# Designing a minibinder against a Bradyrhizobium DUF4384 protein

The binder covered a patch of loops, short strands and a little helix on a DUF4384 domain-containing protein from an unclassified Bradyrhizobium. This surface mixed hydrophobic side chains, charged groups and exposed backbone.

Target: MRLFRPVGVVSFCLAVTASAVAWAQNANPASVTLRMMPEKSVDIGTKVSFRVSTKKAGYLLLLDVDADGKMSQIFPSPELLARSAGKDINFVKAGDELQVPTAAAKQQGFEYVITPPTGTATVVAILSERRVQILDLPDLPKKLQTQADAVTYLATWTSELRIPDSDSGKLLQNSWSFDVKQYSIQ

Starting binder, 66 residues: MKDFLSKEEAKQIYKAILALGFDEDIAKILKHLSEKEFKQVYDFAKERSDKNANFILEKYKKIFKQ

Predicted structure:
């Protein structure tokens, strides 16, 4: 009996990791560390949380890319942005550790619950030097229909983003740090 | 002087407006644009997404026409 974890699954995960290497060209220090709880493999209906620690101050975003390549923003959530008057709702200090959902949000019944489709999904933590609160990826090409293609597009989009300086209007390079965790939805 | 954006500049301003969450930040970007430059950004958005073009236009109207 030769049941083994397919090397192809590991190779596919490494390919996604290799696509994330293009991100490293623009922000090479690992300034953000992401953990998903539980890790690696989850059933549909599982309640999950994310723990993020940072070495630098900045603006944190968490994005999910499902097995079909559909992107959604986990943090800051659209609900949080709509309710907040604060500019810095997603700001984190150097050395901070953030849990998403927060303990207070969980106590109020907010949960992140795993939904279909089954397969390999990816969660991405992104730490932006400049204020960025929404990575609503406009006009995701219809031909990008795999999780790996969607992650590659996200990496390219963020690496090319320039943020106008609020005082001068000059388009400035934005520094990004990121961490990527693949997981299996069963 | 800056009454004209390159295609790349229009793209970058388009992307930045969509990435910001606050009307105040978006307003600061839009206040640096001439009417002609805003039209370039709007036209760039319109080629890609009616939804995003309408979003940008609504922010512009909020800042300059209300």

Every structure and outcome here came from computer prediction, with nothing measured in the lab.

## 1. F4S/Q12E/F22N/E37Q

Binder Gln12 hydrogen-bonded to the backbone of target Glu160 and Arg162, while Phe22 lay against target Gly86, Lys87, Arg131 and Gln133. Phe4 and Glu37 had no lasting contacts. Checked in silico, this looked like an upgrade and became the running best.

Glu12 formed a salt bridge with target Arg162, and Asn22 made a backbone hydrogen bond to target Gln133. Both plausibly suited this polar surface, though no mutation was isolated.

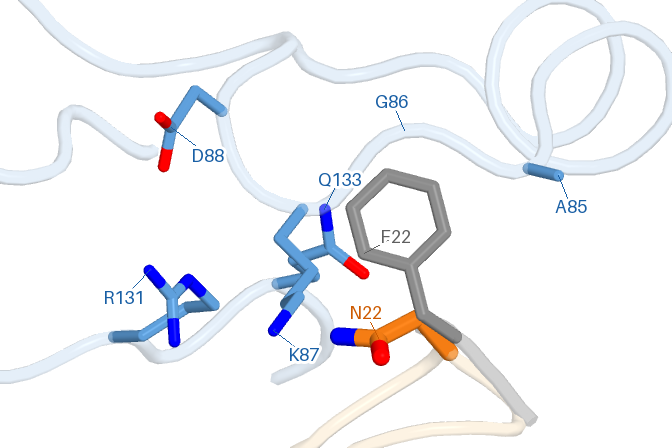
F22N near target Lys87, Arg131 and Gln133, with the old side chain gray, the new one orange and target residues blue. Here and below, any dashes link polar atoms that lie close in one sampled model; the text follows the consensus of the predictions, so the two can differ.

## 2. K15R/D50T

Binder Lys15 touched target Trp157 and Leu161, bonded to the former's backbone and paired with target Glu160. Asp50 had no steady partner. With these mutations, the predicted grip was worse.

Arg15 kept Trp157 and Glu160 as neighbours, but the binder shifted. Its Ala19 traded backbone bonds with target Gln133 and Ile134 for one with Asp136, possibly a poor exchange.

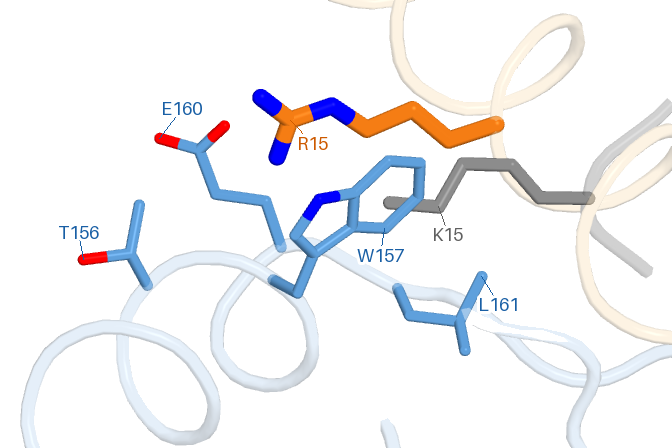
K15R beside target Trp157, Glu160 and Leu161.

## 3. A19R/E24D/I29M

Besides those backbone bonds, binder Ala19 touched target Leu161. Glu24 paired with target Lys87, and Ile29 rested on target Pro164. Edited this way, the binder was predicted to bind less strongly.

No reliable pose emerged. Arginine may have crowded alanine's small, largely hydrophobic site.

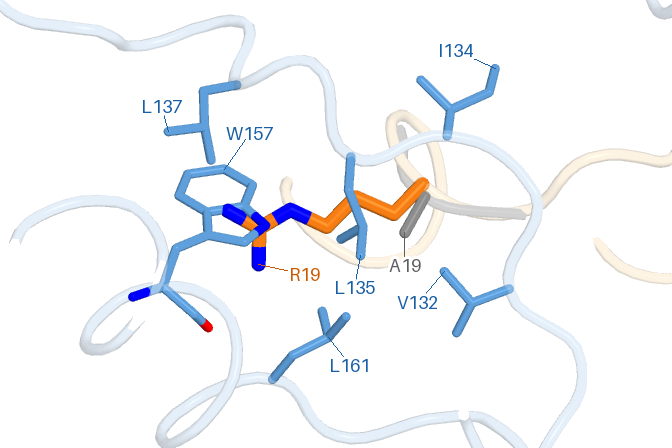
A19R near target Val132, Ile134 and Leu161, with the variant laid onto the earlier pose.

## 4. K11E/Y14F/A16V/L20R

Binder Lys11 grazed target Glu160, and Tyr14 hydrogen-bonded to target Asp139. Ala16 brushed target Pro164 and its neighbours, while Leu20 packed against that proline. The computed result was a large downgrade.

The complex could not be modelled confidently. Removing a hydrogen-bonding hydroxyl or putting charge in a hydrophobic contact could each have hurt.

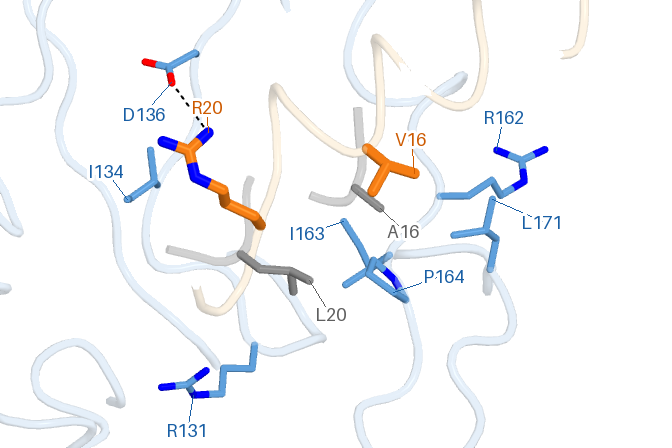
L20R and A16V near target Arg131, Ile163 and Pro164.

## 5. K15Q/A19Y/K62E

Binder Lys15 and Ala19 flanked target Leu161, whereas Lys62 had no regular contact. With these changes, the predicted grip was far worse.

The placement was again uncertain. Glutamine gave up the charge facing target Glu160, and tyrosine may have been too bulky.

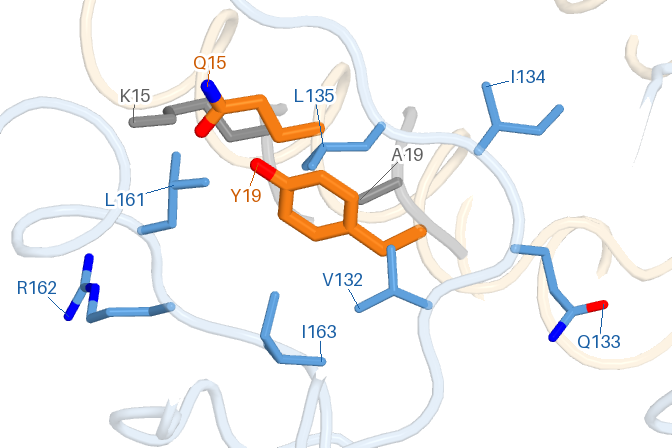
A19Y and K15Q near target Val132, Ile134 and Leu161.

## 6. K15Q/L18Q/E24S/R48K

Binder Lys15 and Glu24 held salt bridges to target Glu160 and Lys87. Leu18 and Arg48 only skimmed target Ile134 and Asp139, respectively. This version was expected to bind less strongly.

Both glutamines made only faint contact, and Ser24 and Lys48 made no steady ones. Losing the two salt bridges probably contributed, as did perhaps a shift that broke Ala19's original backbone bonds.

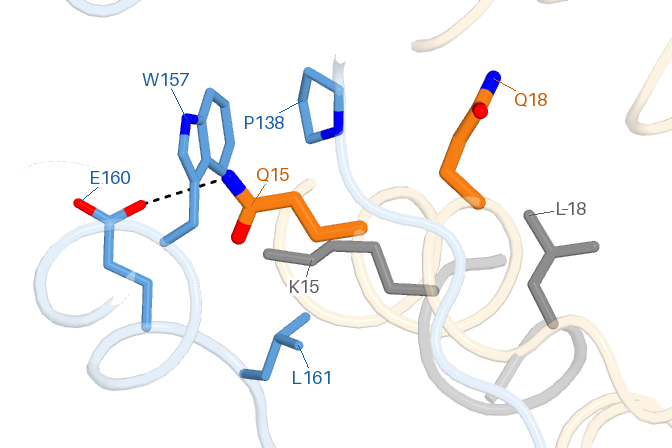
K15Q and L18Q near target Pro138, Trp157 and Glu160.

## 7. G21K/K28R

Binder Gly21 grazed target Gln133 and Ile134. Lys28 bonded to the backbone of target Ser166 but sat near the like-charged target Lys87. In silico this looked like a wash, and the running best stayed.

Arg28 kept the Ser166 bond, and Lys21 paired with target Asp136. That gain may have offset a shift that again cost Ala19 its original bonds.

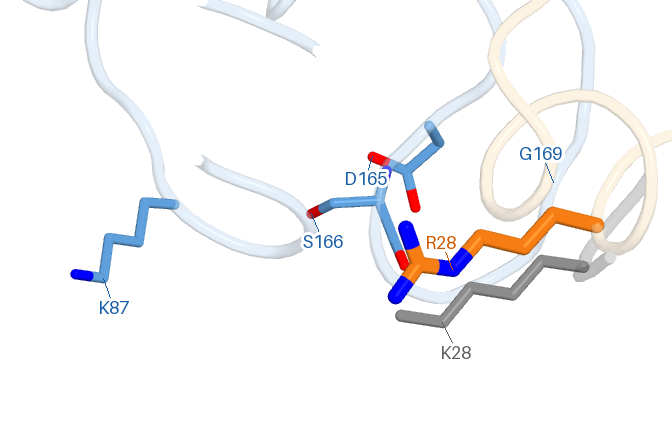
K28R near target Lys87, Asp165 and Ser166.

## 8. A16V/A19G/D25S

Binder Ala16 and Ala19 lay near target Leu161, and Asp25 paired with target Arg131. With these mutations, the modelled grip was much worse.

No dependable pose resulted. Serine removed a complementary charge, and both glycine and valine favor helices less than alanine, so the first helix may have suffered.

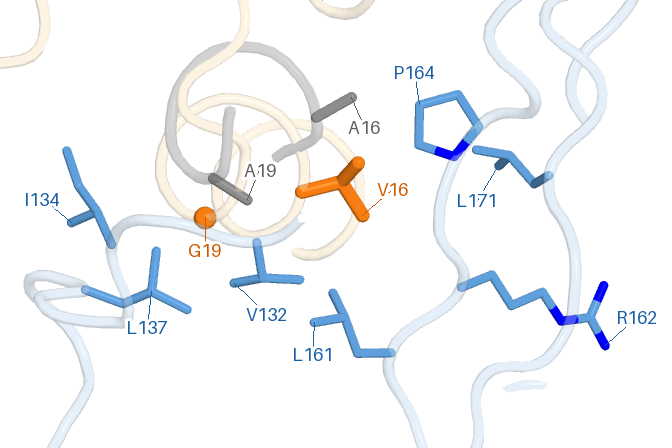
A19G and A16V near target Val132, Leu161 and Pro164.

## 9. I13Y/I29Q

Binder Ile13 only just reached target Leu171, while Ile29 rested on target Pro164. The edited binder was predicted to bind more strongly and became the running best.

Tyr13 packed against Leu171. Gln29 kept the proline contact and added hydrogen bonds to the backbone of target Asp165 and Ser166, which isoleucine's side chain could not supply. Together these apparently outweighed polar contacts lost by binder Tyr14 and Lys15 as the pose moved.

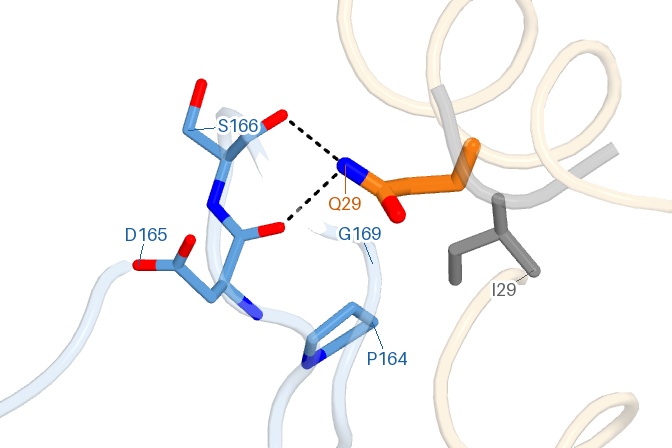
I29Q beside target Pro164, Asp165 and Ser166.

## 10. A16F/L20V

Binder Ala16 and Leu20 both now touched target Pro164. Checked computationally, the pair looked like a major downgrade.

Phe16 reached target Pro164 and Leu171, and Val20 met target Val132, Leu161 and Ile163. However, binder Asn22 lost its hydrogen bonds, suggesting that the new packing displaced the neighbouring loop.

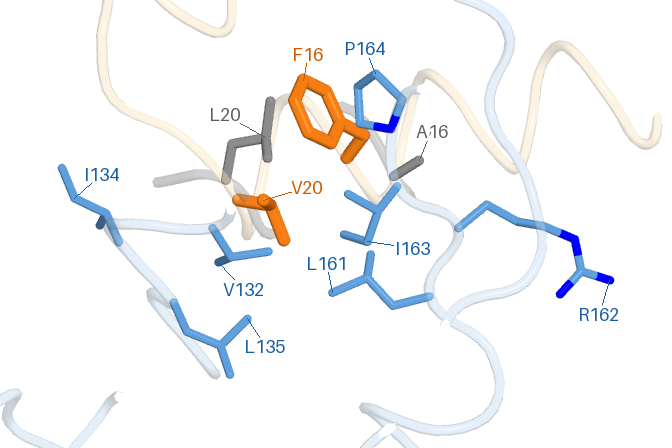
L20V and A16F near target Leu161, Ile163 and Pro164, with the old binder laid onto the new pose.

## 11. Y13W/A19D

Binder Tyr13 lay on target Leu171, and Ala19 held its backbone bonds to target Gln133 and Ile134. With both replaced, the predicted grip was far worse.

No trustworthy pose was found. Placing aspartate's charge among hydrophobic residues was a plausible cause, though tryptophan could have contributed.

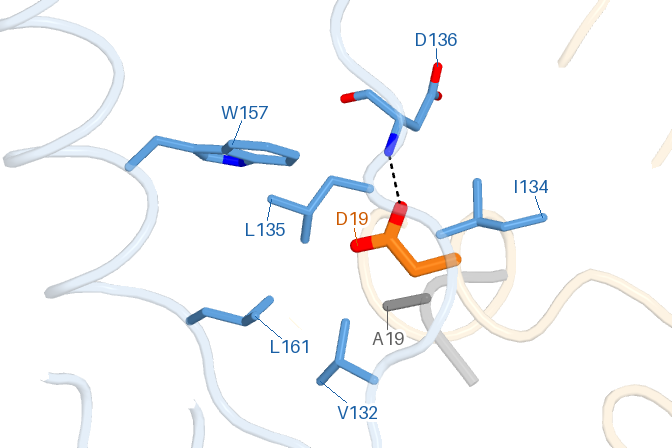
A19D near target Val132, Ile134 and Leu161.

## 12. A19F/G21S/H32F

Binder Ala19 and Gly21 sat by target Gln133 and Ile134, while His32 bonded to the backbone of target Asp167 and Gly169. This variant was expected to bind less strongly.

Phe32 covered target Ser166 through Gly169 but lacked histidine's hydrogen bonds. Phe19 moved to target Asp136 and Trp157, and Ser21 made little contact. Extra packing apparently failed to repay the lost polar contacts.

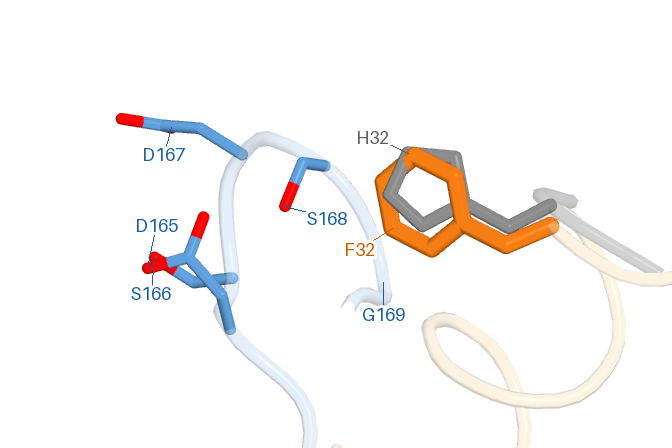
H32F beside target Asp167, Ser168 and Gly169.

## 13. Y13L/L20M/E24F

Binder Tyr13, Leu20 and Glu24 contacted target Leu171, Pro164 and Lys87, respectively. In silico, this looked like a downgrade.

Met20 kept the proline contact, but Leu13 and Phe24 found no steady partners. Binder Asp25 also lost Lys87, leaving that lysine without either salt bridge, a likely cost.

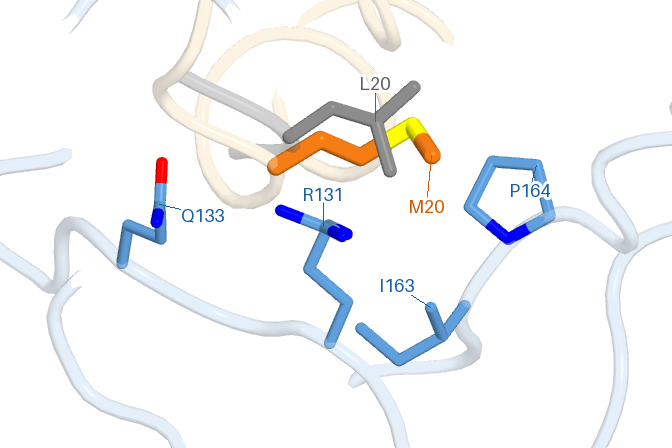
L20M near target Arg131, Ile163 and Pro164.

## 14. Y13L/E24D

Binder Tyr13 again started on target Leu171, and Glu24 on target Lys87. With this pair, the computed grip was worse.

Leu13 did reach Leu171, but Asp24 lost the salt bridge and binder Asn22 lost its hydrogen bonds. Aspartate kept the charge but was probably too short.

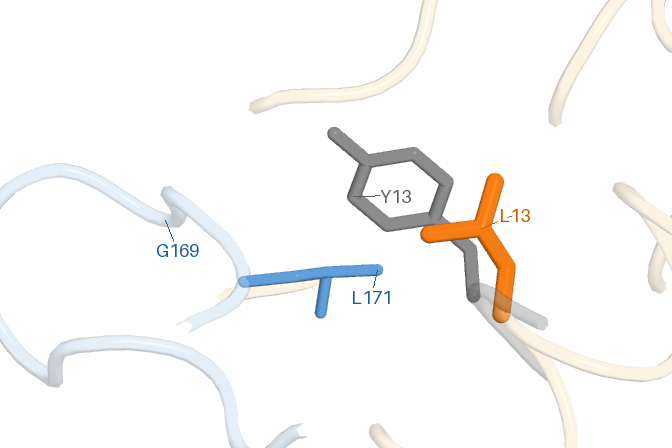
Y13L near target Gly169 and Leu171.

## 15. K15R/I56L/Y60M

Binder Lys15 by now packed only against target Trp157, while Ile56 and Tyr60 had no lasting target contacts. So edited, the binder was predicted to bind far more strongly and became the running best.

Arg15 touched target Asp136, Trp157 and Leu161 and hydrogen-bonded to the Trp157 backbone. Unlike in design 2, Ala19 kept its original backbone bonds. Arginine's value therefore seemed to depend on context, and Leu56 and Met60 may have helped indirectly through the fold.

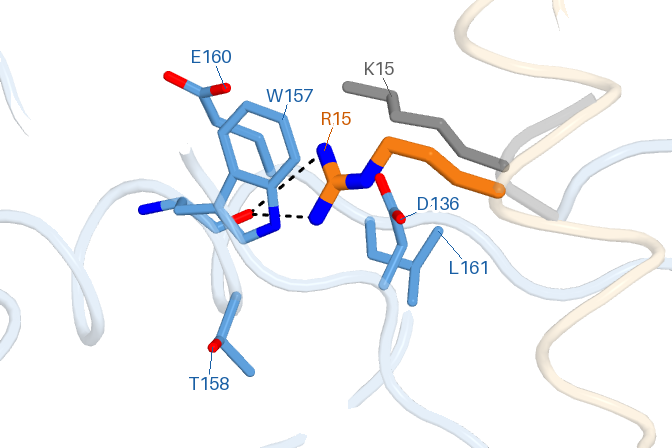
K15R beside target Asp136, Trp157 and Leu161.

## 16. A19Q/D25F

Binder Ala19 now also touched target Val132, and Asp25 paired with target Lys87 and Arg131. Checked in silico, this looked like a downgrade.

Gln19 kept the backbone bonds and added one to target Asp136, but binder Arg15 lost its hydrogen bond to Trp157. Phe25 replaced both salt bridges with packing, probably a poor trade beside positive charges.

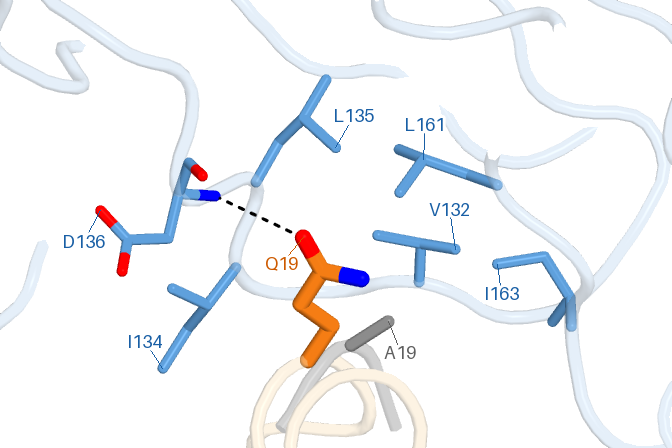
A19Q near target Val132, Ile134 and Asp136.

## What the predictions favored

Design 15 was best overall, predicted to bind far better than the start, with a confidently modelled interface. It carried F4S/Q12E/I13Y/K15R/F22N/I29Q/E37Q/I56L/Y60M.

Final binder: MKDSLSKEEAKEYYRAILALGNDEDIAKQLKHLSEKQFKQVYDFAKERSDKNANFLLEKMKKIFKQ

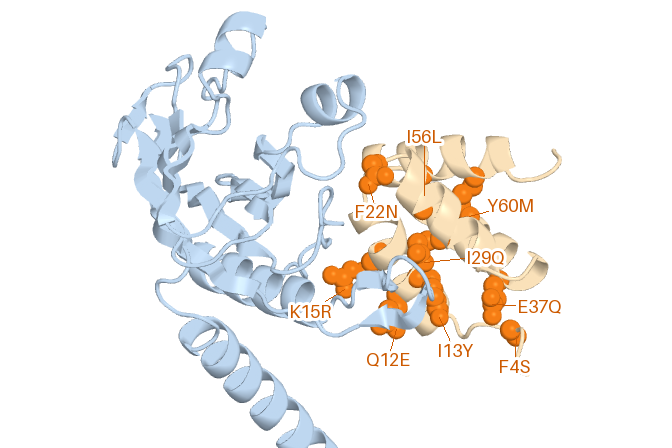
The final complex, with the target pale blue, the binder pale orange and side chains changed from the start as orange spheres.

Mutations always came in groups, so individual preferences remained inferences. On the binder's first helix, the predictions favored alanine at 16 and 19, with the latter bonding to the backbone of target Gln133 and Ile134. They also favored Tyr13 on target Leu171, Leu20 on target Pro164 and, in the final context, Arg15 against target Trp157.

Around that core, the models preferred polar partners: binder Glu12 for target Arg162, Glu24 and Asp25 for target Lys87 and Arg131, and Asn22, Gln29 and His32 for exposed target backbone. They argued against replacing either central alanine, shortening Glu24, or swapping the polar groups at 24, 25 and 32 for aromatic bulk.